Minibinder design against a Bacteroidota LytTR-family two-component transcriptional regulator

Target sequence: MRVVIIEDEKKTATELVGMLHQLDSEINVEAILPSVSSSIKWLNENLSPELIFSDIQLGDGLSFEIFKEITIEAPVIFCTAFNEYAIRAFESNGIDYLLKPLEEEMLHRSMEKYLRFKSHLLNHNQYTNNLRRVVAEMTTGYKQNILVNYREKIIPLRITDIQFVYAAFGSVYLHDLNANSYPVPYTIELLESMFNPRQFFRANRQFIINRDSIKNIEHYFNRKLYVIMHTETPEKIIISRIKAQLFFKWMEE

Starting binder: SAEEYRYLRARYDAGAILLFLLNQAARGGSYRPLFEGFSPEEIRELRIFSLHAIRAFERYRERLAQ

The predicted pose of the binder on its target:
């Protein structure tokens, strides 16, 4: 397997080469590229590698610039000390995002992900059917009900009857159409993933909101948005400036 | 919990690969035929769900790091 490493620190690059060879001695590291400019040059002058390992911050810019400047089909495993670039990595050529310091198990799992991906692509017709199955699971596999405890009872709460989710003080609550609040043993991130994103929006760290429960939206300081629900909320629901455009787009769909 | 992690990680892994394929297909090339037979609306839905899965796991991972 032909691999390229994009890393400006020679010691870090050498450690990665060692880890890769320990996982698979047949891996051919064709180049170690220390900069955006050297990476663009090499990738333009050479046969495309099958897989790229890249740091994000390089001495002359972000490695995302490489993948804007050149067209390659090689997937990238990003290896970085910073977690705030994850979405940009996946909007580029990224298929995984590994936080330093790298561990052999993380790298092994990421390599297995790539190999599984590659084997599926070799069978074009089978992969198209698998994609349709994945779409069906992501869109029709959402739960319809959640069991909640209320006054010594266990009741099935319909997810569409949830107005919003509220996270505070290490606890997570579901608020229903009747203004009842139910504690649940789930993280807000799990609920976010379990809920249909066409119906629910992650407004901020504390709130997930139901499309059908929004009364109106007001402008708020510093180009933020204040979301007003049909019922009283524990706190004002504020959407940051950065998310405001995404929220309006979501509302209009 | 270990169950939450497995659920979120599995959807993250699927979402990451799917988003890569969607982005490559949008640029043309050898991945475009994988999405023949999908409508533009279906392609947009796939992108939304893929990003959703990625965002949820990244937020979960950030919470664990605290």
């Amino acid at each position: 397997m032909r691999v390229v490493i994009i890393e400006d620190e020679k010691k870090t690059a050498t450690e990665l080469v060692g880890m890769l060879h320990q996982l698979d001695s047949e891996i051919n590291v064709e180049a170690i590229l220390p900069s955006v400019s050297s990476s663009i040059k090499w990738l333009n002058e050479n046969l495309s590698p099958e897989l790229i390992f890249s740091d994000i911050q390089l001495g002359d810019g972000l490695s995302f610039e490489i993948f804007k400047e050149i067209t390659i089909e090689a997937p990238v495993i990003f290896c970085t000390a910073f977690n705030e670039y994850a979405i940009r990595a996946f909007e580029s050529n990224g298929i995984d995002y590994l936080l330093k310091p790298l561990e052999e198990e993380m790298l092994h799992r990421s390599m297995e992900k790539y190999l599984r991906f590659k084997s599926h692509l070799l069978n074009h017709n089978q992969y198209t059917n698998n994609l349709r199955r994945v779409v069906a699971e992501m869109t029709t596999g959402y739960k319809q009900n959640i069991l909640v405890n209320y006054r010594e009872k266990i009741i099935p709460l319909r997810i569409t009857d949830i107005q919003f989710v509220y996270a505070a003080f290490g606890s997570v609550y579901l608020h229903d159409l009747n203004a009842n609040s139910y504690p649940v043993p789930y993280t807000i991130e799990l609920l976010e993933s379990m809920f249909n994103p066409r119906q629910f929006f992650r407004a901020n760290r504390q709130f997930i909101i139901n499309r059908d429960s929004i009364k109106n939206i007001e402008h708020y300081f510093n180009r933020k948005l204040y979301v007003i629900m049909h019922t009283e909320t524990p706190e004002k629901i504020i959407i940051s400036r950065i998310k405001a455009q995404l929220f309006f787009k979501w509302m209009e769909e | 919990s270990a169950e939450e992690y497995r659920y979120l990680r599995a959807r993250y892994d699927a979402g990451a690969i799917l988003l890569f394929l969607l982005n490559q297909a949008a640029r043309g090339g050898s991945y475009r035929p994988l999405f023949e037979g999908f409508s533009p609306e279906e392609i947009r839905e796939l992108r939304i769900f893929s990003l959703h899965a990625i965002r949820a796991f990244e937020r979960y991972r950030e919470r664990l790091a605290q």

All structures and outcomes here are computed, so any effect on binding is a prediction, not a measurement.

Round 1. F20Y, S30N and E45F together rank far worse than the starting binder, which remains the incumbent. Binder F20 sits in a largely nonpolar target pocket (A74, P75, N93, I95, F117), S30 hydrogen-bonds to target E73, and E45 forms a salt bridge with target R198. A buried hydroxyl or the lost charge pair could be costly, but the variant has no reliable pose to check.

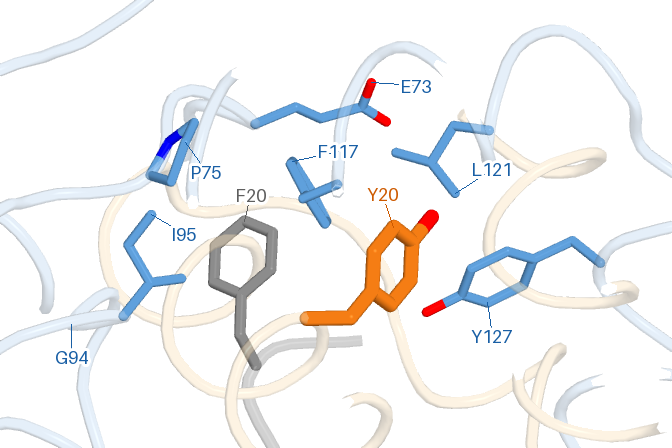
F20Y overlaid on the earlier pose near target P75, I95 and F117, with the old side chain gray, the new one orange and target residues blue. Here and below, any dashes link polar atoms that lie close in one sampled model; the text counts only contacts that most of the models share.

Round 2. R27K, G37D and H52S also rank far worse. In the incumbent, R27 hydrogen-bonds to target N93 and the I70 backbone, the G37 backbone bonds to target R132, and H52 lies against target E192 and P197. Serine probably cannot span that last gap, though the variant's placement is uncertain and the cause unresolved.

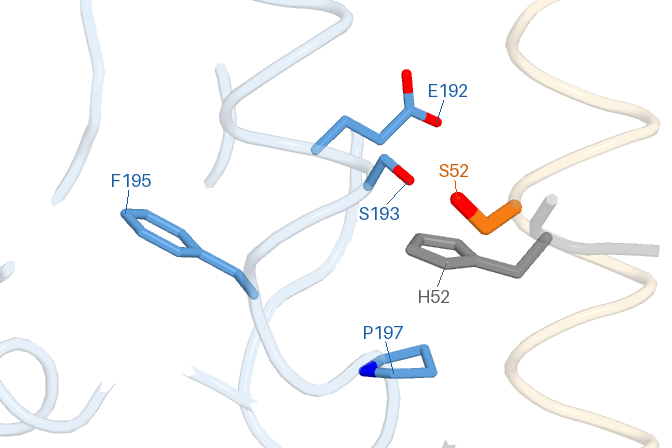
H52S overlaid on the earlier pose beside target E192 and P197.

Round 3. With I48S, F49Q and R61L, the design ranks far worse. The mutations put polar groups where binder helix 3 meets target P197, M138 and Y142, and remove the side chain that bonds to the target Y97 backbone. These losses may add up, but no trustworthy complex emerges.

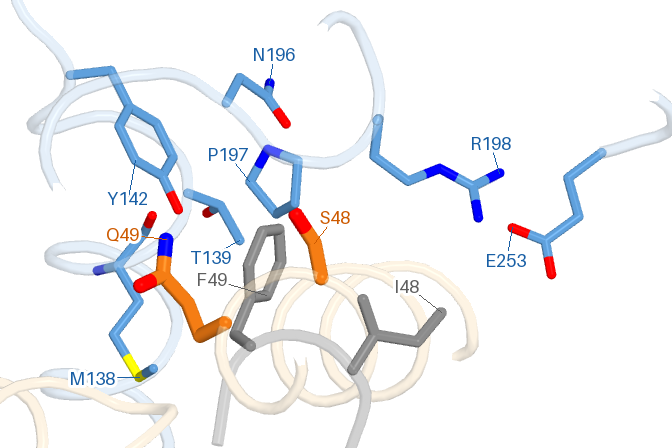
F49Q and I48S overlaid on the earlier pose near target M138, Y142 and P197.

Round 4. L8G with F20N ranks far worse. Glycine gives up the contact with target L190 and tends to loosen helices, while asparagine offers a small polar amide to the pocket around target I95 and F117. Either could explain why the binder is no longer placed with confidence.

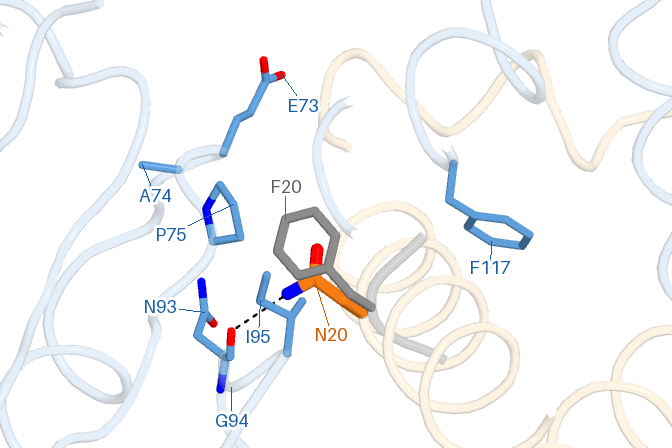
F20N with target A74, P75, I95 and F117.

Round 5. The pair L18F and F38M ranks far worse. Binder L18 only grazes target L131 and M138, while loop residue F38 rests on target L131 and R132. The added ring may crowd this region, or methionine may replace the lost ring poorly; the pose is too uncertain to tell.

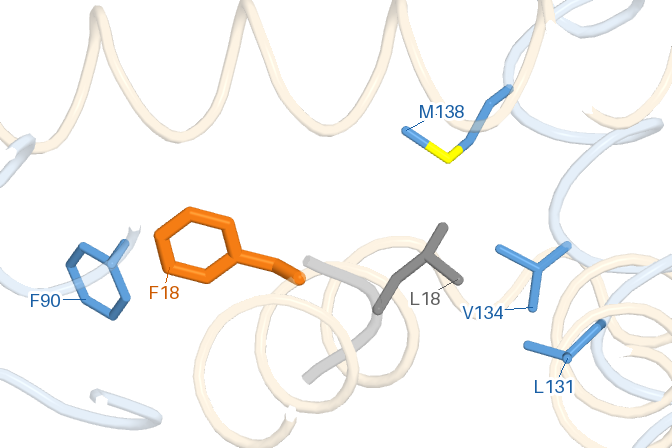
L18F overlaid on the earlier pose near target L131, V134 and M138.

Round 6. R27F, L34S and F38Q rank far worse. Phenylalanine cannot make R27's hydrogen bonds, and the other mutations remove nonpolar cover from target Y127 and L131. That plausibly weakens the hold on this target helix, although there is again no dependable model.

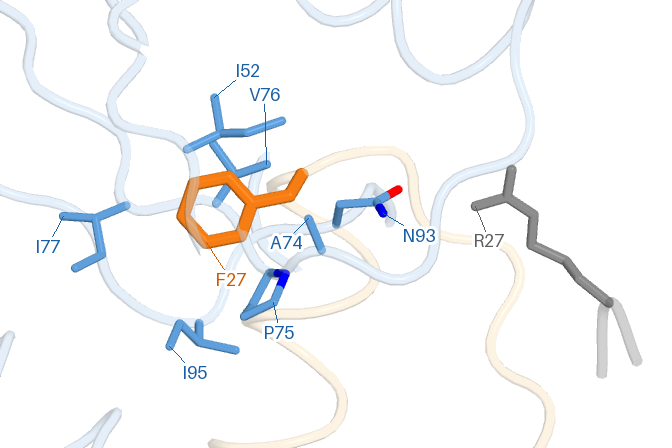
R27F overlaid on the earlier pose near target P75, N93 and I95.

Round 7. L8I, L34Y and A56K rank about level with the incumbent, which stays. Binder Y34 keeps the contact with target Y127 and adds a hydrogen bond to the L121 backbone. K56 forms a salt bridge with target E192 but nears the positive R202, and I8 leaves target L190. Gains and losses may cancel.

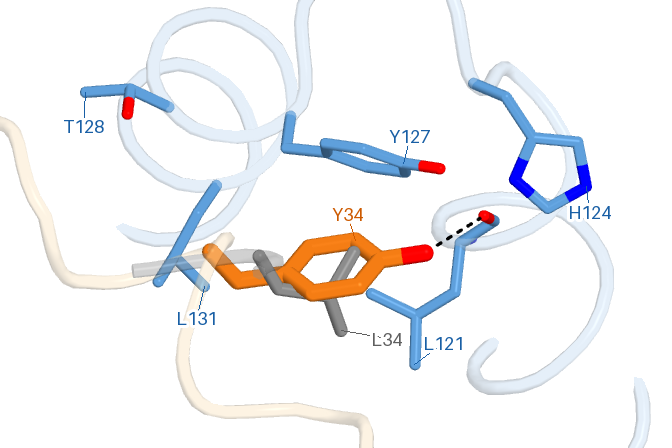
L34Y with target L121, H124 and Y127.

Round 8. E42N with R61L ranks worse. Binder E42 only brushes target R132, whereas R61 hydrogen-bonds to the target Y97 backbone, and neither replacement keeps a steady contact. Losing that bond is the likelier cause, which also fits round 3, but R61L is never tested alone.

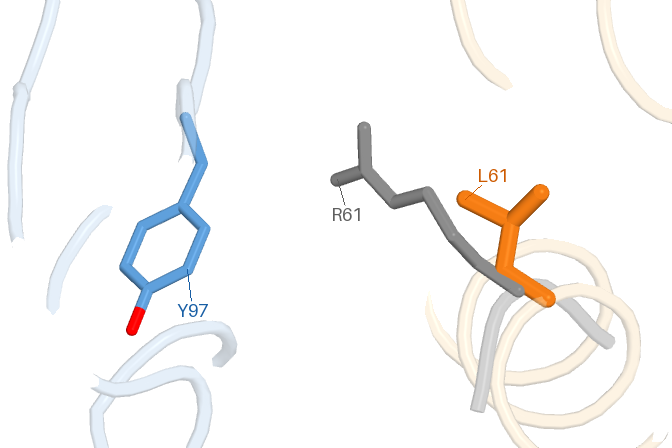
R61L beside target Y97.

Round 9. L34V and I54V leave the ranking essentially unchanged and are not kept. The smaller side chains still reach target Y127 and F90, respectively, although the backbone bond from binder position 34 to target T128 goes. Taken with rounds 6 and 7, this suggests that position 34 accepts hydrophobic residues of various sizes.

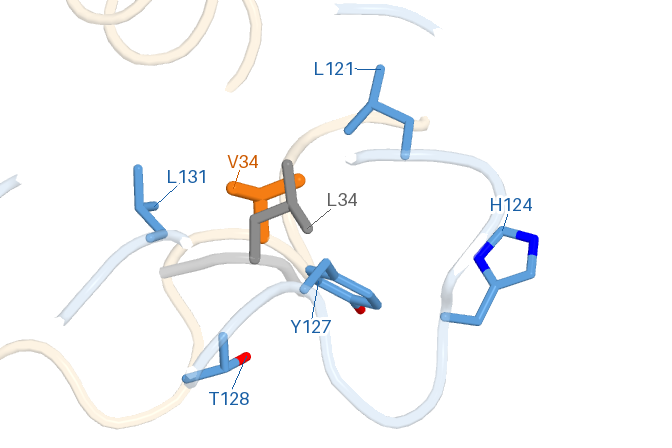
L34V with target H124, Y127 and T128.

Round 10. Combining L18F, R27A and L46F ranks far worse. Alanine removes R27's hydrogen bonds, and bulky rings replace leucines facing target L131, V135 and M138. Crowding would fit round 5, but no convincing pose confirms it. Every R27 replacement also ranks far worse, always alongside other mutations.

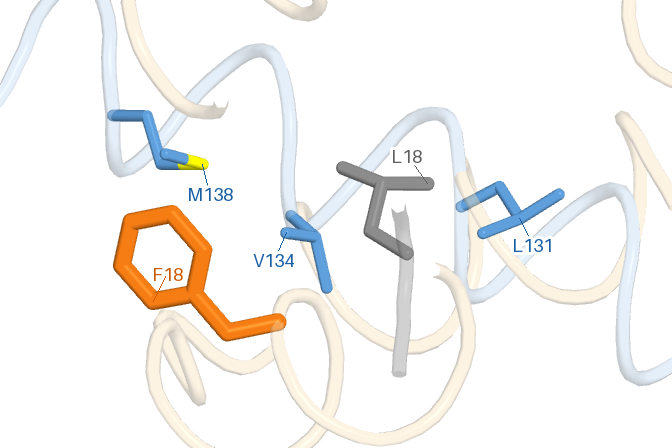
L18F overlaid on the earlier pose with target L131, V134 and M138.

Round 11. G29P plus L51F ranks worse. Binder F51 now lies against target E91, a poor partner for a nonpolar ring, where leucine only skimmed I87. Neighbouring the new proline, binder S30 loses its backbone hydrogen bond to target E73, perhaps because the loop is reshaped.

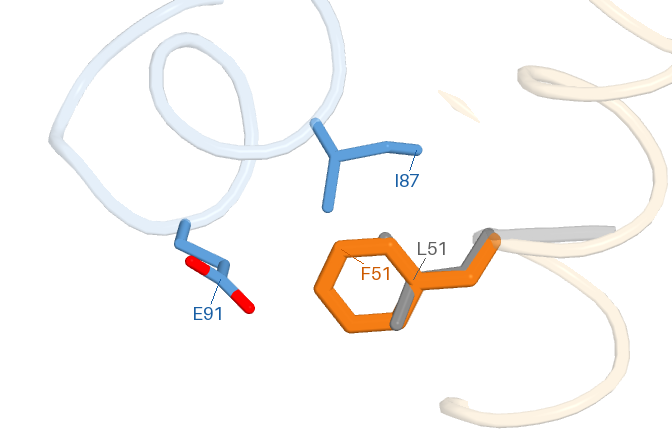
L51F with target I87 and E91.

Round 12. R6E with R63N ranks better and becomes the incumbent. Binder R6 has no steady partner, but E6 forms a salt bridge with target R109, which binder D13 now also engages. N63 trades a salt bridge with target E189 for a hydrogen bond and removes a positive charge near target R202. Improved charge matching is a plausible explanation.

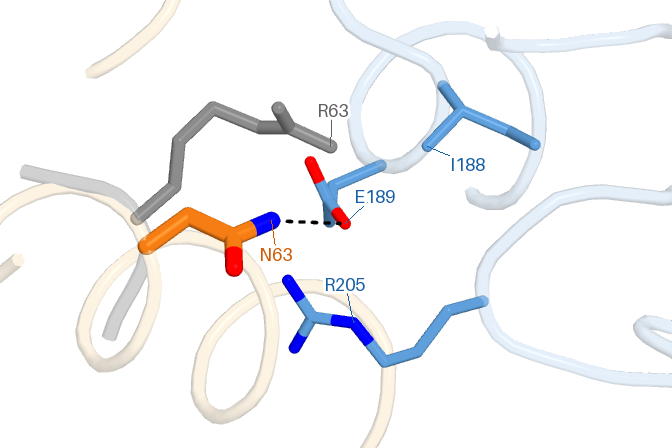
R63N with target I188, E189 and R205.

Round 13. A16S, A56V and E58K rank better still, and join E6 and N63 in the new incumbent. Binder S16 stays against target F90 while adding hydrogen bonds to K113 and the I95 backbone, so its hydroxyl finds partners in a small space. V56 extends its packing to target E189, and K58 reaches target I87 as well as A86. Any of these could contribute.

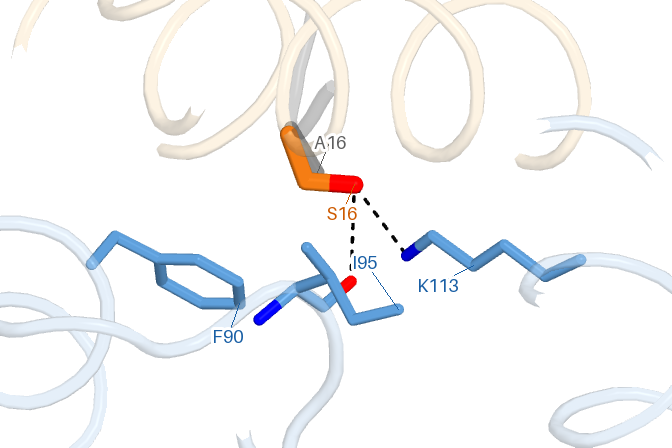
A16S with target F90, I95 and K113.

Round 14. R11S and F20L rank worse than this incumbent. Binder S11 loses the hydrogen bond to target S193, and L20 stays in the pocket but no longer reaches target A74. With rounds 1 and 4, this suggests phenylalanine fills the pocket best, though each replacement comes with other mutations.

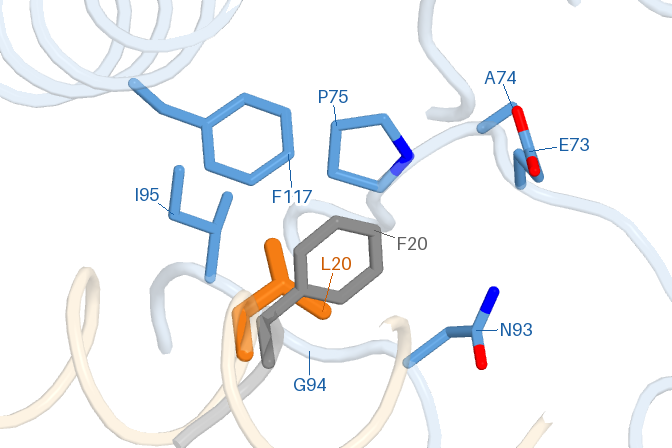
F20L with target A74, P75, I95 and F117.

Round 15. Y7F with F49A ranks about the same, so the incumbent holds. Binder F7 keeps the contact with target L190, suggesting the hydroxyl is dispensable. A49 loses target V134 but touches M138 and T139. The ring appears unnecessary in this background, so its loss alone may not explain round 3.

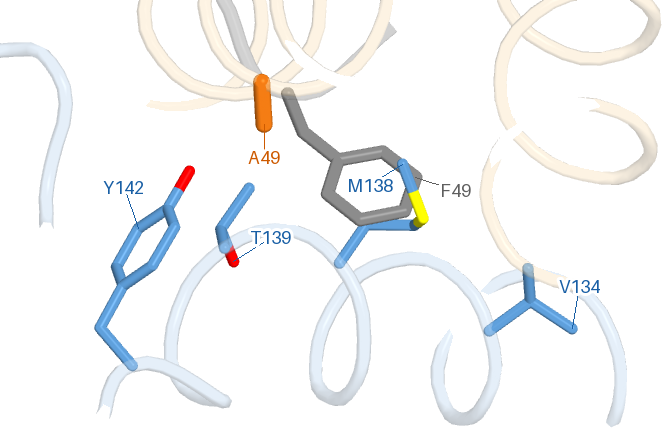
F49A with target V134, M138 and T139.

Round 16. Y7F and F49A, now with N63R, again rank level with the incumbent and are not adopted. Binder F7 and A49 sit as before, and R63 restores the salt bridge with target E189. Since this reversal changes little from round 15, R6E is the likelier source of the gain in round 12.

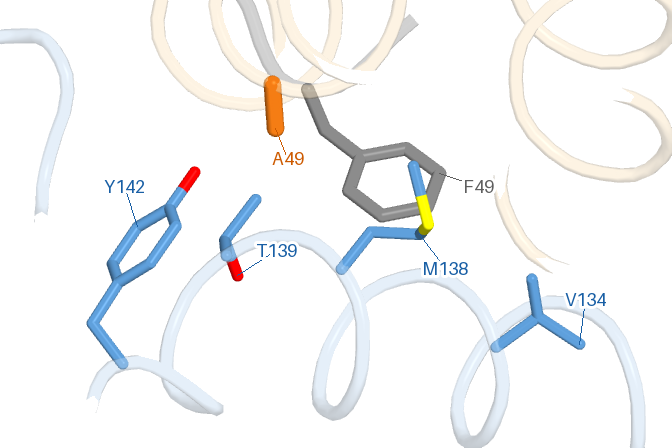
F49A, in the variant that includes N63R, near target M138, T139 and Y142.

The best design is the round 13 incumbent, carrying R6E, A16S, A56V, E58K and R63N. It ranks far better than the start, and its interface is predicted with confidence.

Final binder: SAEEYEYLRARYDAGSILLFLLNQAARGGSYRPLFEGFSPEEIRELRIFSLHAIRVFKRYRENLAQ

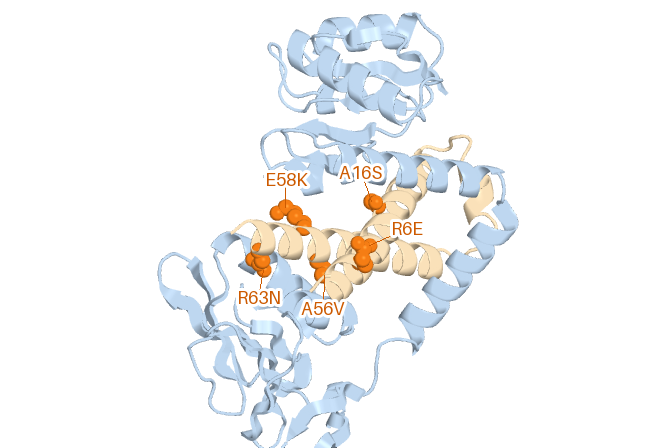
The final complex, with the target pale blue, the binder pale orange and the side chains that differ from the start as orange spheres.

The predictions favor a binder with a nonpolar core of contacts: phenylalanine at 20 in the pocket around target I95 and F117, leucines at 18 and 46, and F38 against the target helix bearing L131 and V135. Binder position 34 appears to need hydrophobic character more than a particular size, while 7, 49, 54 and 63 tolerate some change.

Around that core, the favored pattern is an acid at binder position 6 facing target R109, a small hydrogen-bonding residue at 16, and V56 and K58 on helix 3. Binder R11, S30, H52 and R61 supply hydrogen bonds that seem worth keeping. R27 is also prudent to retain, although it shows no steady contact in the final model. The predictions disfavor combinations that add rings at 18, 46 or 51, put polar residues at 20 or 38, or place proline at 29, bearing in mind that these mutations are only ever ranked in groups.